# Design review: a minibinder for HsaB

The binder covers a mixed surface on HsaB, the reductase subunit of a flavin-dependent monooxygenase from Pseudomonadota. The site combines hydrophobic strand residues, charged helix side chains and a glycine-rich loop bearing a phenylalanine. All structures and binding effects here are model predictions, not experimental findings.

Target sequence: MKGDEVMTIPISVPLVPVGGADFRAAMRLIVGNVSVITAGVGDDRSGLVVISVVSLSAEPPKVIACVNRSSSTWSVIERHGHFAVNSLGPQHQQVAERFSGFGGIKGNERYEVADWLTLKTGASVLSDAVAAFDCSLDEMIDRGTHSIIIGSVEAVRTQDAGQALLYWRGGYRPLDA

Starting binder, 63 residues: DDPNDTPEDRAFKAEARRILDALAADPGDEDAKAQQLELYDRTKDNPRMYKKLMDIHLGYVLY

Predicted complex (target, then binder):
């Protein structure tokens, strides 16, 4: 046997680091549920769109997410010690666009296309979110470009008939299509 | 990628990615920020191109 050893089935691992482009390409093949994280009060509000929210535990009720440290929302979360997670439906695509900062939209301006209320922590909660988790900030853990945020869930709000907004293969997708 | 992209669509997408790569490498790059705003202005009245730019933008924001 010569060359690639036709009768050999080697297990090989690339010796070069995985680059950001290859990483993002792979991640786009993993379906993500689209949420917006909201934080702050009054004129000191910010928020961002994420697909990184997961359950940490039910007893006690905790969630985690990842927030880019260069986002203005990072400091608002730290300063106020709270955040809400607002899971989106397909009707909220404009909300997702606003909270992505597309068009240079910042801070309180991101909130203008939807209706918001408060539950327990004072964080703004999307009134018709599929599910909303109103959290006190438990911990922020810096890791490279992002921080892991851990929230203790103080209140929840849900809609029975909500459909999910997903991100998959580089685009928004409704669930049930 | 969209199989219906024209050569002009592909060139536009390449331009957008180059600008957003610069911002990912240096969020304070003022030239790249200005170029990004110009992309927004160029697409704001063209729903097809607006969607293409939005889809690229999200790939930089969500990860």
């Amino acid at each position: 046997m010569k060359g690639d050893e036709v009768m050999t089935i080697p297990i090989s691992v690339p010796l070069v680091p995985v680059g950001g482009a290859d990483f993002r390409a792979a991640m786009r093949l993993i379906v993500g549920n689209v949420s917006v994280i909201t934080a702050g009060v009054g004129d000191d509000r910010s928020g961002l769109v994420v697909i990184s929210v997961v359950s940490l535990s039910a007893e006690p009720p905790k969630v985690i997410a990842c927030v880019n440290r260069s986002s203005s929302t990072w400091s608002v979360i730290e300063r106020h010690g709270h955040f809400a997670v607002n899971s989106l439906g397909p009707q909220h695509q404009q909300v997702a666009e606003r909270f992505s900062g597309f068009g240079g939209i910042k801070g309180n301006e991101r909130y203008e296309v939807a209706d918001w209320l408060t539950l327990k922590t004072g964080a703004s909660v999307l009134s018709d979110a599929v599910a909303a988790f109103d959290c006190s900030l438990d911990e922020m853990i810096d890791r490279g470009t992002h921080s892991i945020i851990i929230g203790s869930v103080e209140a929840v709000r849900t809609q029975d008939a909500g459909q999910a907004l997903l991100y998959w293969r580089g685009g928004y997708r409704p669930l049930d299509a | 990628d969209d199989p219906n992209d024209t050569p002009e669509d592909r060139a536009f997408k390449a331009e957008a990615r180059r600008i957003l790569d610069a911002l990912a490498a240096d969020p304070g790059d003022e030239d790249a920020k200005a170029q990004q705003l110009e992309l927004y202005d160029r697409t704001k009245d063209n729903p097809r191109m607006y969607k293409k730019l939005m889809d690229i933008h999200l790939g930089y924001v969500l990860y």

The binder's third helix supplies most of the starting interface. Its Tyr50, Leu53, Met54 and His57 gather around target Phe102, joined by Tyr40 from the second helix. Binder Leu58, Leu62 and Tyr63 lie against target Tyr167 and nearby residues. Each candidate modifies the best design so far and is compared with it.

## 1. Binder positions 50, 55 and 62

Tyr50 to His, Asp55 to Asn and Leu62 to Tyr have a likely neutral binding outlook. In the third helix, His50 adds a hydrogen bond to target Glu97 and Tyr62 adds one to target Tyr172, while Asn55 stays peripheral. Binder His57 loses its bond to the target's Ser100 side chain, which may offset these gains. The starting design stays.

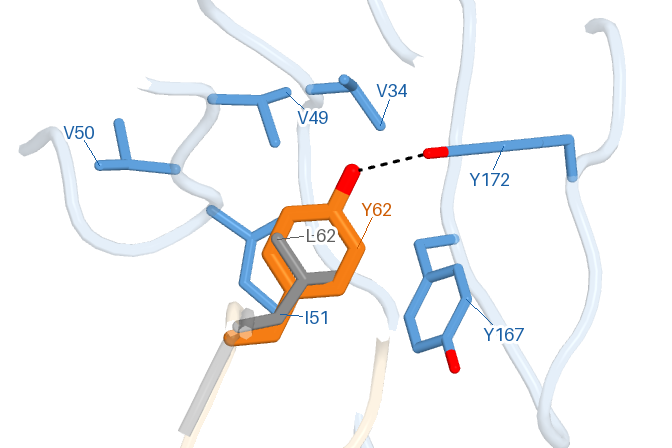
Leu62 to Tyr near target Val49, Ile51, Tyr167 and Tyr172, with the old side chain gray, the new one orange and target residues blue. Throughout, dashed lines are the polar contacts of just the one model drawn; the description keeps to bonds found in a majority of the models.

## 2. Binder position 50

The thing to know about Tyr50 to Arg is that it leaves the predicted interaction essentially alone. Arginine keeps the contact with target Phe102 and adds a salt bridge to target Glu97. The charge pair may merely repay the cost of shedding water and losing the ring. The candidate is not kept.

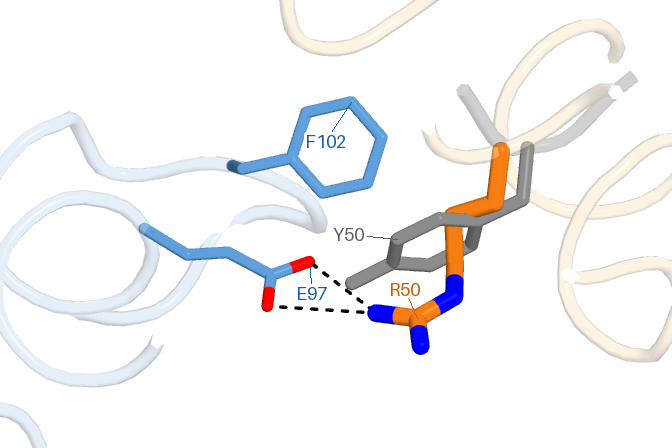
Tyr50 to Arg beside target Glu97 and Phe102.

## 3. Binder position 27

In this binder, Pro27 to Ala does not appreciably alter modelled binding. The loop proline only grazes target Ser70, and alanine makes no lasting contact, so little seems to depend on this touch. Proline stays.

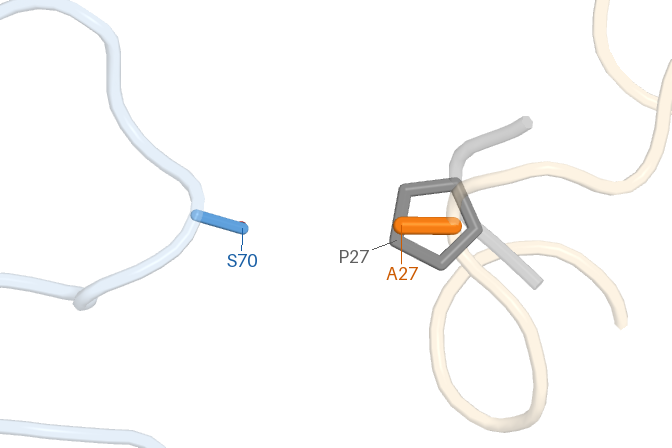
Pro27 to Ala near target Ser70.

## 4. Binder positions 40, 50 and 62

For Tyr40 to Arg, Tyr50 to Arg and Leu62 to Ile, the predicted outlook is neutral. Arg40 gives up tyrosine's contacts with target Phe102 and Gly103, while Arg50 pairs with target Glu97. Ile62, similar to leucine in size and character, covers the same target patch of Val49, Val50, Ile51 and Tyr167. Gains and losses may cancel, and none of these substitutions is retained.

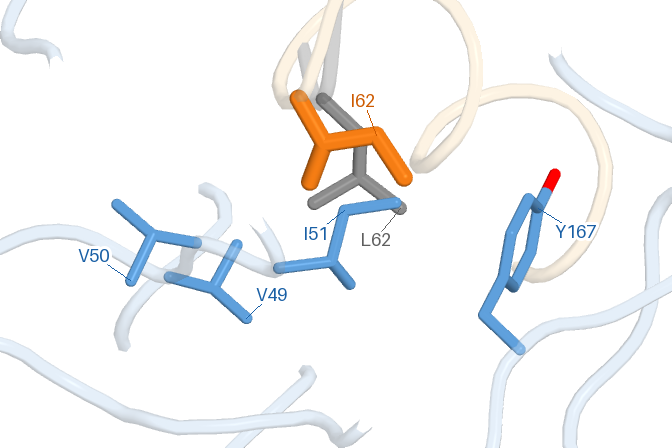
Leu62 to Ile against target Val49, Val50, Ile51 and Tyr167.

## 5. Binder positions 57 and 63

His57 to Lys with Tyr63 to Trp weakens the predicted interaction, and the binder can no longer be placed reliably. His57 normally hydrogen bonds to target Ser100, and the terminal Tyr63 to the backbone of target Met27. A flexible cation or a larger ring could disturb these fits, but neither can be singled out. Both are dropped.

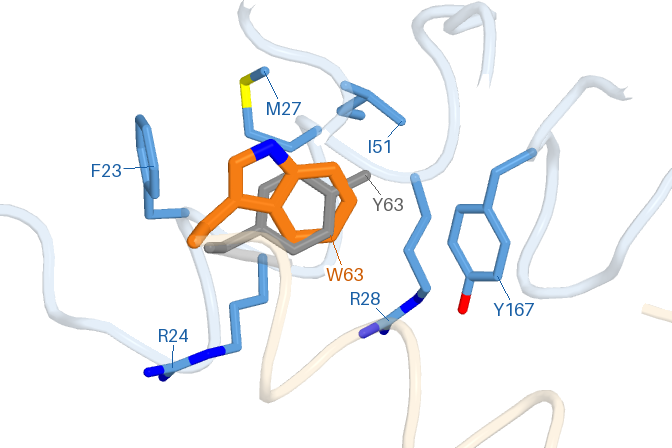
Tyr63 to Trp near target Arg24, Met27, Ile51 and Tyr167.

## 6. Binder positions 20, 24 and 50

Together, Leu20 to Tyr, Ala24 to Glu and Tyr50 to Arg boost predicted binding. In the first helix, Tyr20 stays clear of the target, but Glu24 reaches target Arg24 and forms a salt bridge where alanine offers nothing. Arg50 again pairs with target Glu97. Since that substitution alone is neutral, the first helix plausibly contributes, though its changes are not separated. This becomes the best design so far.

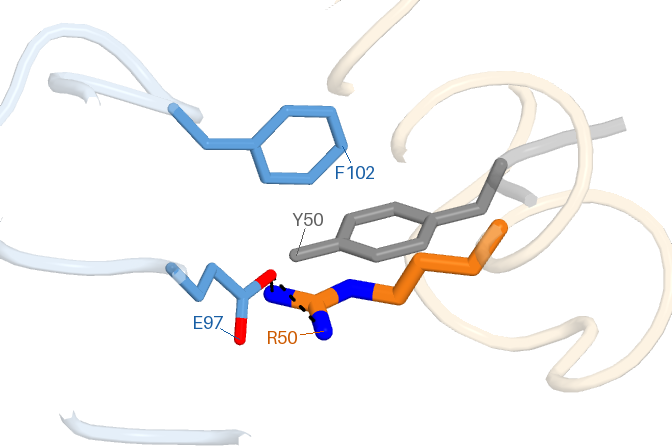
Tyr50 to Arg with target Glu97 and Phe102.

## 7. Binder positions 40, 58 and 63

Tyr40 to Asp, Leu58 to Phe and Tyr63 to Ile give a strongly negative predicted outlook. Asp40 loses target Gly103 and Ile63 loses target Ile51. Phe58 touches more of the target, including Val49, Glu97 and Ser100, but a wider footprint need not be a better fit. Crowding there or the loss of either tyrosine could be responsible. The set is discarded.

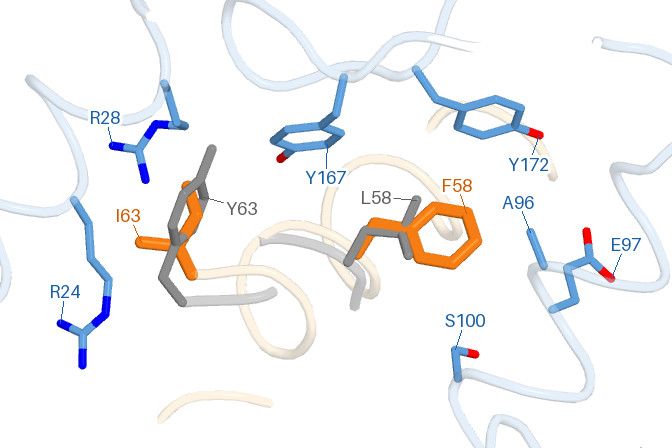
Tyr63 to Ile and Leu58 to Phe among target Arg24, Arg28, Glu97, Ser100, Tyr167 and Tyr172.

## 8. Binder positions 53 and 61

Leu53 to Tyr with Val61 to Tyr is expected to weaken the interaction. Tyr53 still meets target Phe102, and Tyr61 extends beyond target Ser100 to reach Val49 and hydrogen bond to the Phe99 backbone. These contacts do not explain the decline, although the rings may be too bulky for this helix face. Neither is kept.

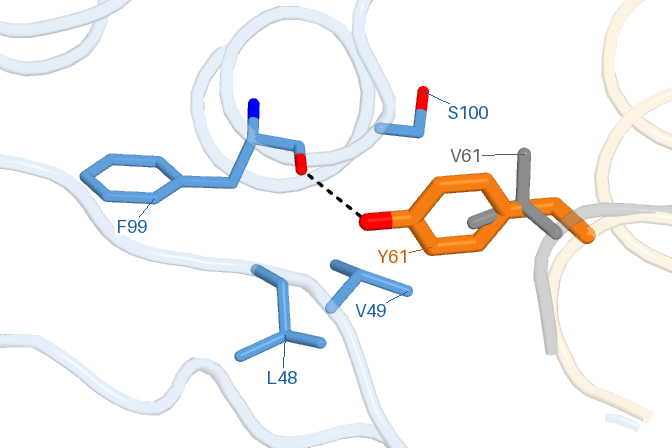
Val61 to Tyr near target Leu48, Val49, Phe99 and Ser100.

## 9. Binder positions 20, 36 and 50

In this binder, Tyr20 to Phe, Gln36 to Lys and Arg50 to Tyr sharply reduce modelled binding. Phe20 remains off the target, Lys36 in the second helix newly touches target Phe102, and Tyr50 forfeits the salt bridge to target Glu97. Tyrosine and arginine perform alike in candidate 2, so that lost bridge is a doubtful explanation. The best design so far stands.

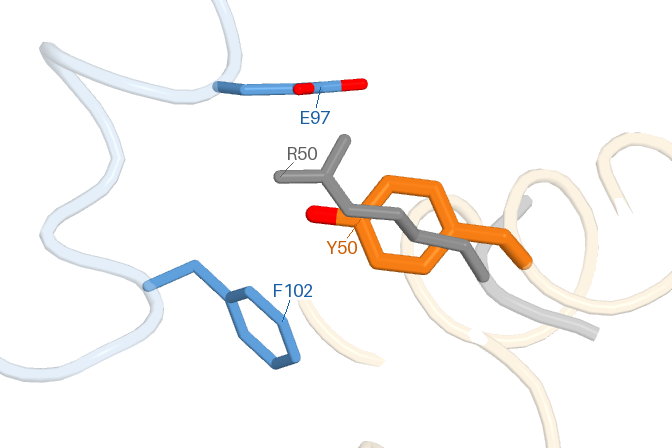
Arg50 to Tyr beside target Glu97 and Phe102.

## 10. Binder position 53

The binding outlook for Leu53 to Phe is likely very negative. The ring still touches target Phe102, but binder Arg50 loses that contact and binder His57 loses its hydrogen bonds to target Ser100. New contacts elsewhere do not compensate. The larger side chain appears to displace its neighbours, which would also fit the result with Tyr53. Leucine stays.

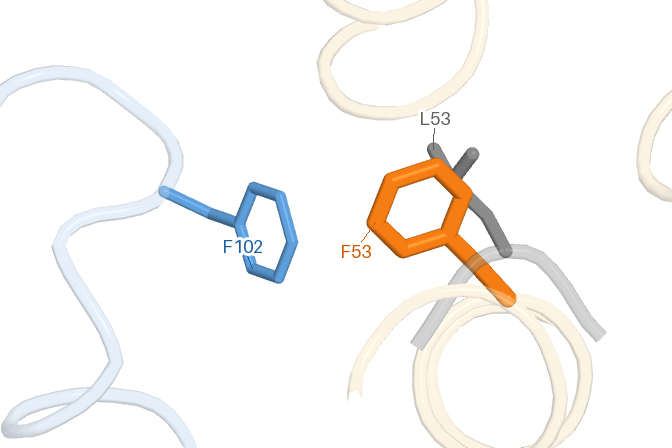
Leu53 to Phe against target Phe102.

## 11. Binder positions 24, 55 and 61

Glu24 to Lys, Asp55 to Gln and Val61 to Pro greatly weaken the predicted interaction, leaving no dependable bound arrangement. Lys24 puts a positive charge where glutamate pairs with target Arg24. Gln55 replaces a residue bonded to the target's Tyr172 backbone, and proline may distort the helix beside target Ser100. Any of these could contribute, and all are dropped.

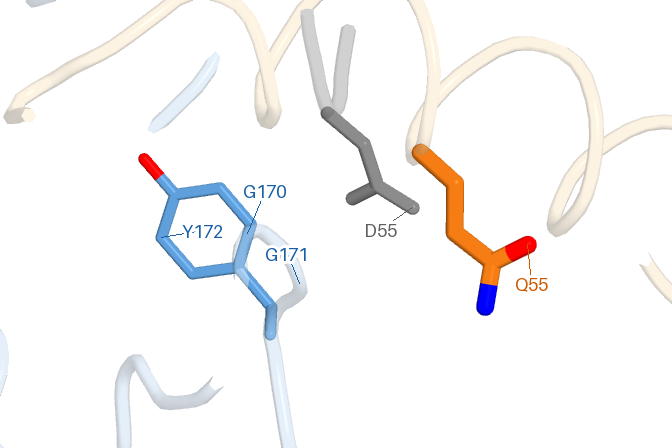
Asp55 to Gln near target Gly170, Gly171 and Tyr172.

## 12. Binder position 50

Arg50 to Ile reduces computed binding. Isoleucine keeps the contact with target Phe102 but cannot pair with target Glu97. A branched, purely hydrophobic side chain may be poorly suited to a spot beside that carboxylate. It is not adopted.

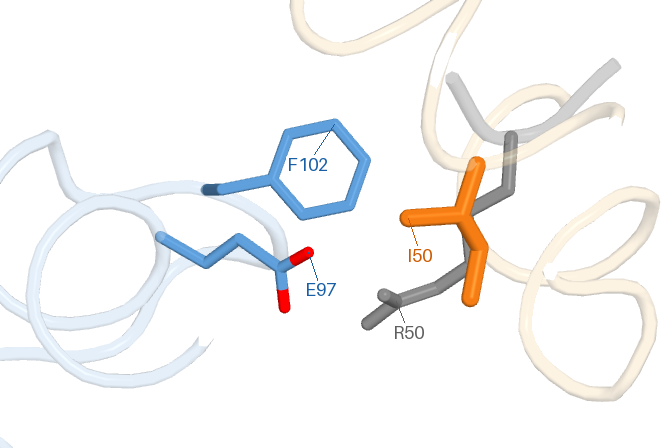
Arg50 to Ile beside target Glu97 and Phe102.

## 13. Binder positions 40 and 57

Tyr40 to Ser with His57 to Met has a likely negative binding outlook. Ser40 hydrogen bonds to the target's Gly103 backbone but offers less surface than tyrosine. Met57 touches target Ser100 and Phe102 without histidine's hydrogen bonds. Losing those bonds is a plausible cause, though not an isolated one. The pair is set aside.

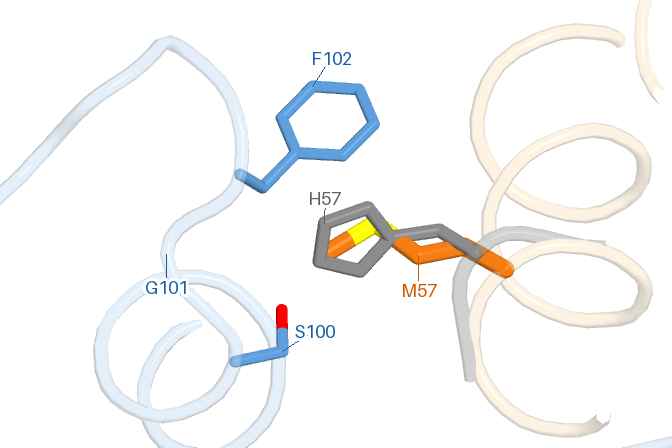
His57 to Met beside target Ser100, Gly101 and Phe102.

## 14. Binder position 50

The thing to know about Arg50 to Gln is that it strengthens the predicted interaction. Glutamine keeps the contact with target Phe102 and gives up the Glu97 salt bridge, so losing that bridge cannot by itself explain the isoleucine result. Elsewhere, binder Asp21 and Tyr60 engage target Arg24, while binder Asp55 releases its contacts. An unbranched, neutral polar side chain may let the binder settle more favorably. This is now the best design so far.

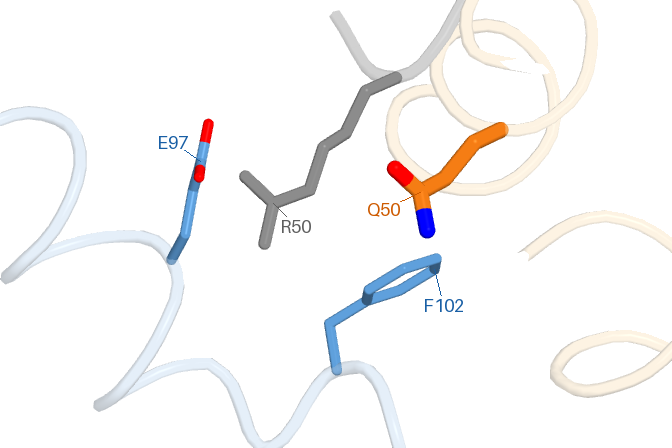
Arg50 to Gln beside target Glu97 and Phe102.

## 15. Binder position 55

In this binder, Asp55 to Asn makes little difference to predicted binding. Both side chains only brush target Tyr167 and Gly170, so the charge seems unimportant here. Aspartate stays.

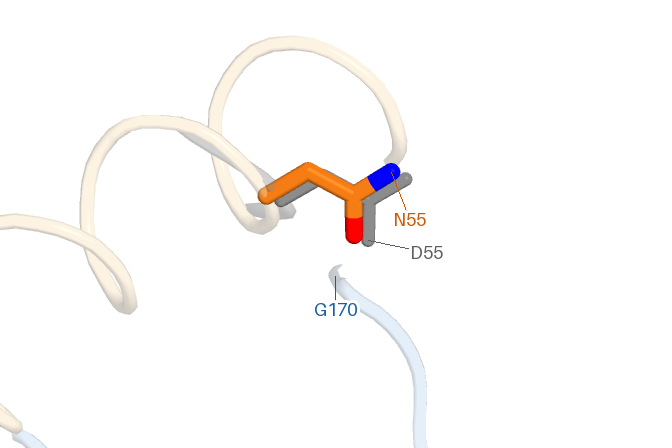
Asp55 to Asn near target Gly170.

## 16. Binder positions 58 and 59

For Leu58 to Met with Gly59 to Glu, the binding outlook is likely positive. Flexible Met58 trades leucine's contacts with target Tyr167 and Tyr172 for target Ser100, and binder His57 regains its bond to that serine's side chain. Glu59 turns a marginal contact into a salt bridge with target Arg28 and may also steady the helix better than glycine. The credit cannot be divided, and both are kept.

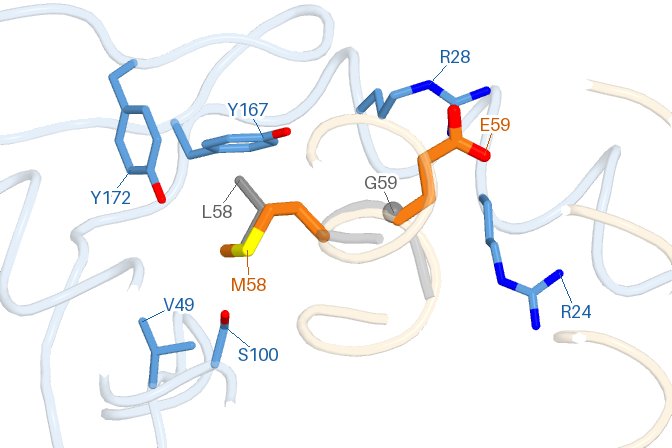
Leu58 to Met and Gly59 to Glu among target Arg24, Arg28, Ser100, Tyr167 and Tyr172.

## What the predictions favor

Candidate 16 is the best overall, with a confidently modelled interface and far better predicted binding than the start. It carries Leu20 to Tyr, Ala24 to Glu, Tyr50 to Gln, Leu58 to Met and Gly59 to Glu.

Final binder: DDPNDTPEDRAFKAEARRIYDALEADPGDEDAKAQQLELYDRTKDNPRMQKKLMDIHMEYVLY

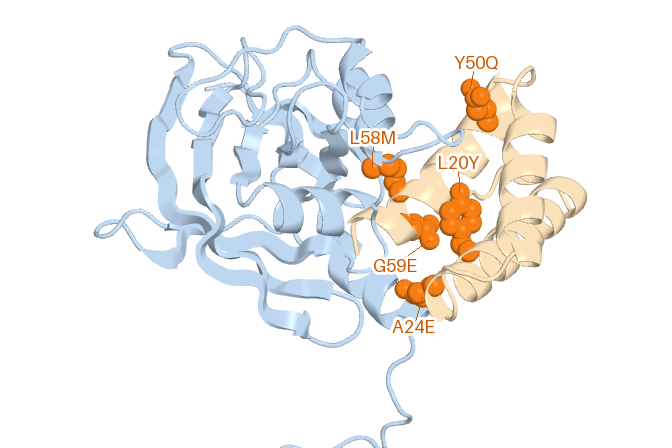
The final complex, with the target pale blue, the binder pale orange and side chains that differ from the start as orange spheres.

The predictions favor close, uncrowded packing around target Phe102, supplied by binder Tyr40, Gln50, Leu53 and Met54. Position 53 does best with leucine, and position 50 with neutral, polar glutamine. A salt bridge to target Glu97 appears optional. At target Ser100, the favored arrangement is a hydrogen-bonding His57 flanked by Met58 and compact Val61.

Binder position 62 covers the target's hydrophobic strand patch with leucine, and isoleucine or tyrosine seems tolerable in combination. Binder Tyr63 spans target Met27, Ile51 and the nearby arginines. Those arginines, Arg24 and Arg28, appear to suit acidic partners at binder positions 24 and 59, although each glutamate arrives alongside other substitutions.

The clearest things to avoid are phenylalanine at binder position 53 and isoleucine at 50. Evidence from combined substitutions also argues against replacing His57 or Tyr63, adding rings at 58 or 61, reversing the charge at 24, or putting proline in the third helix.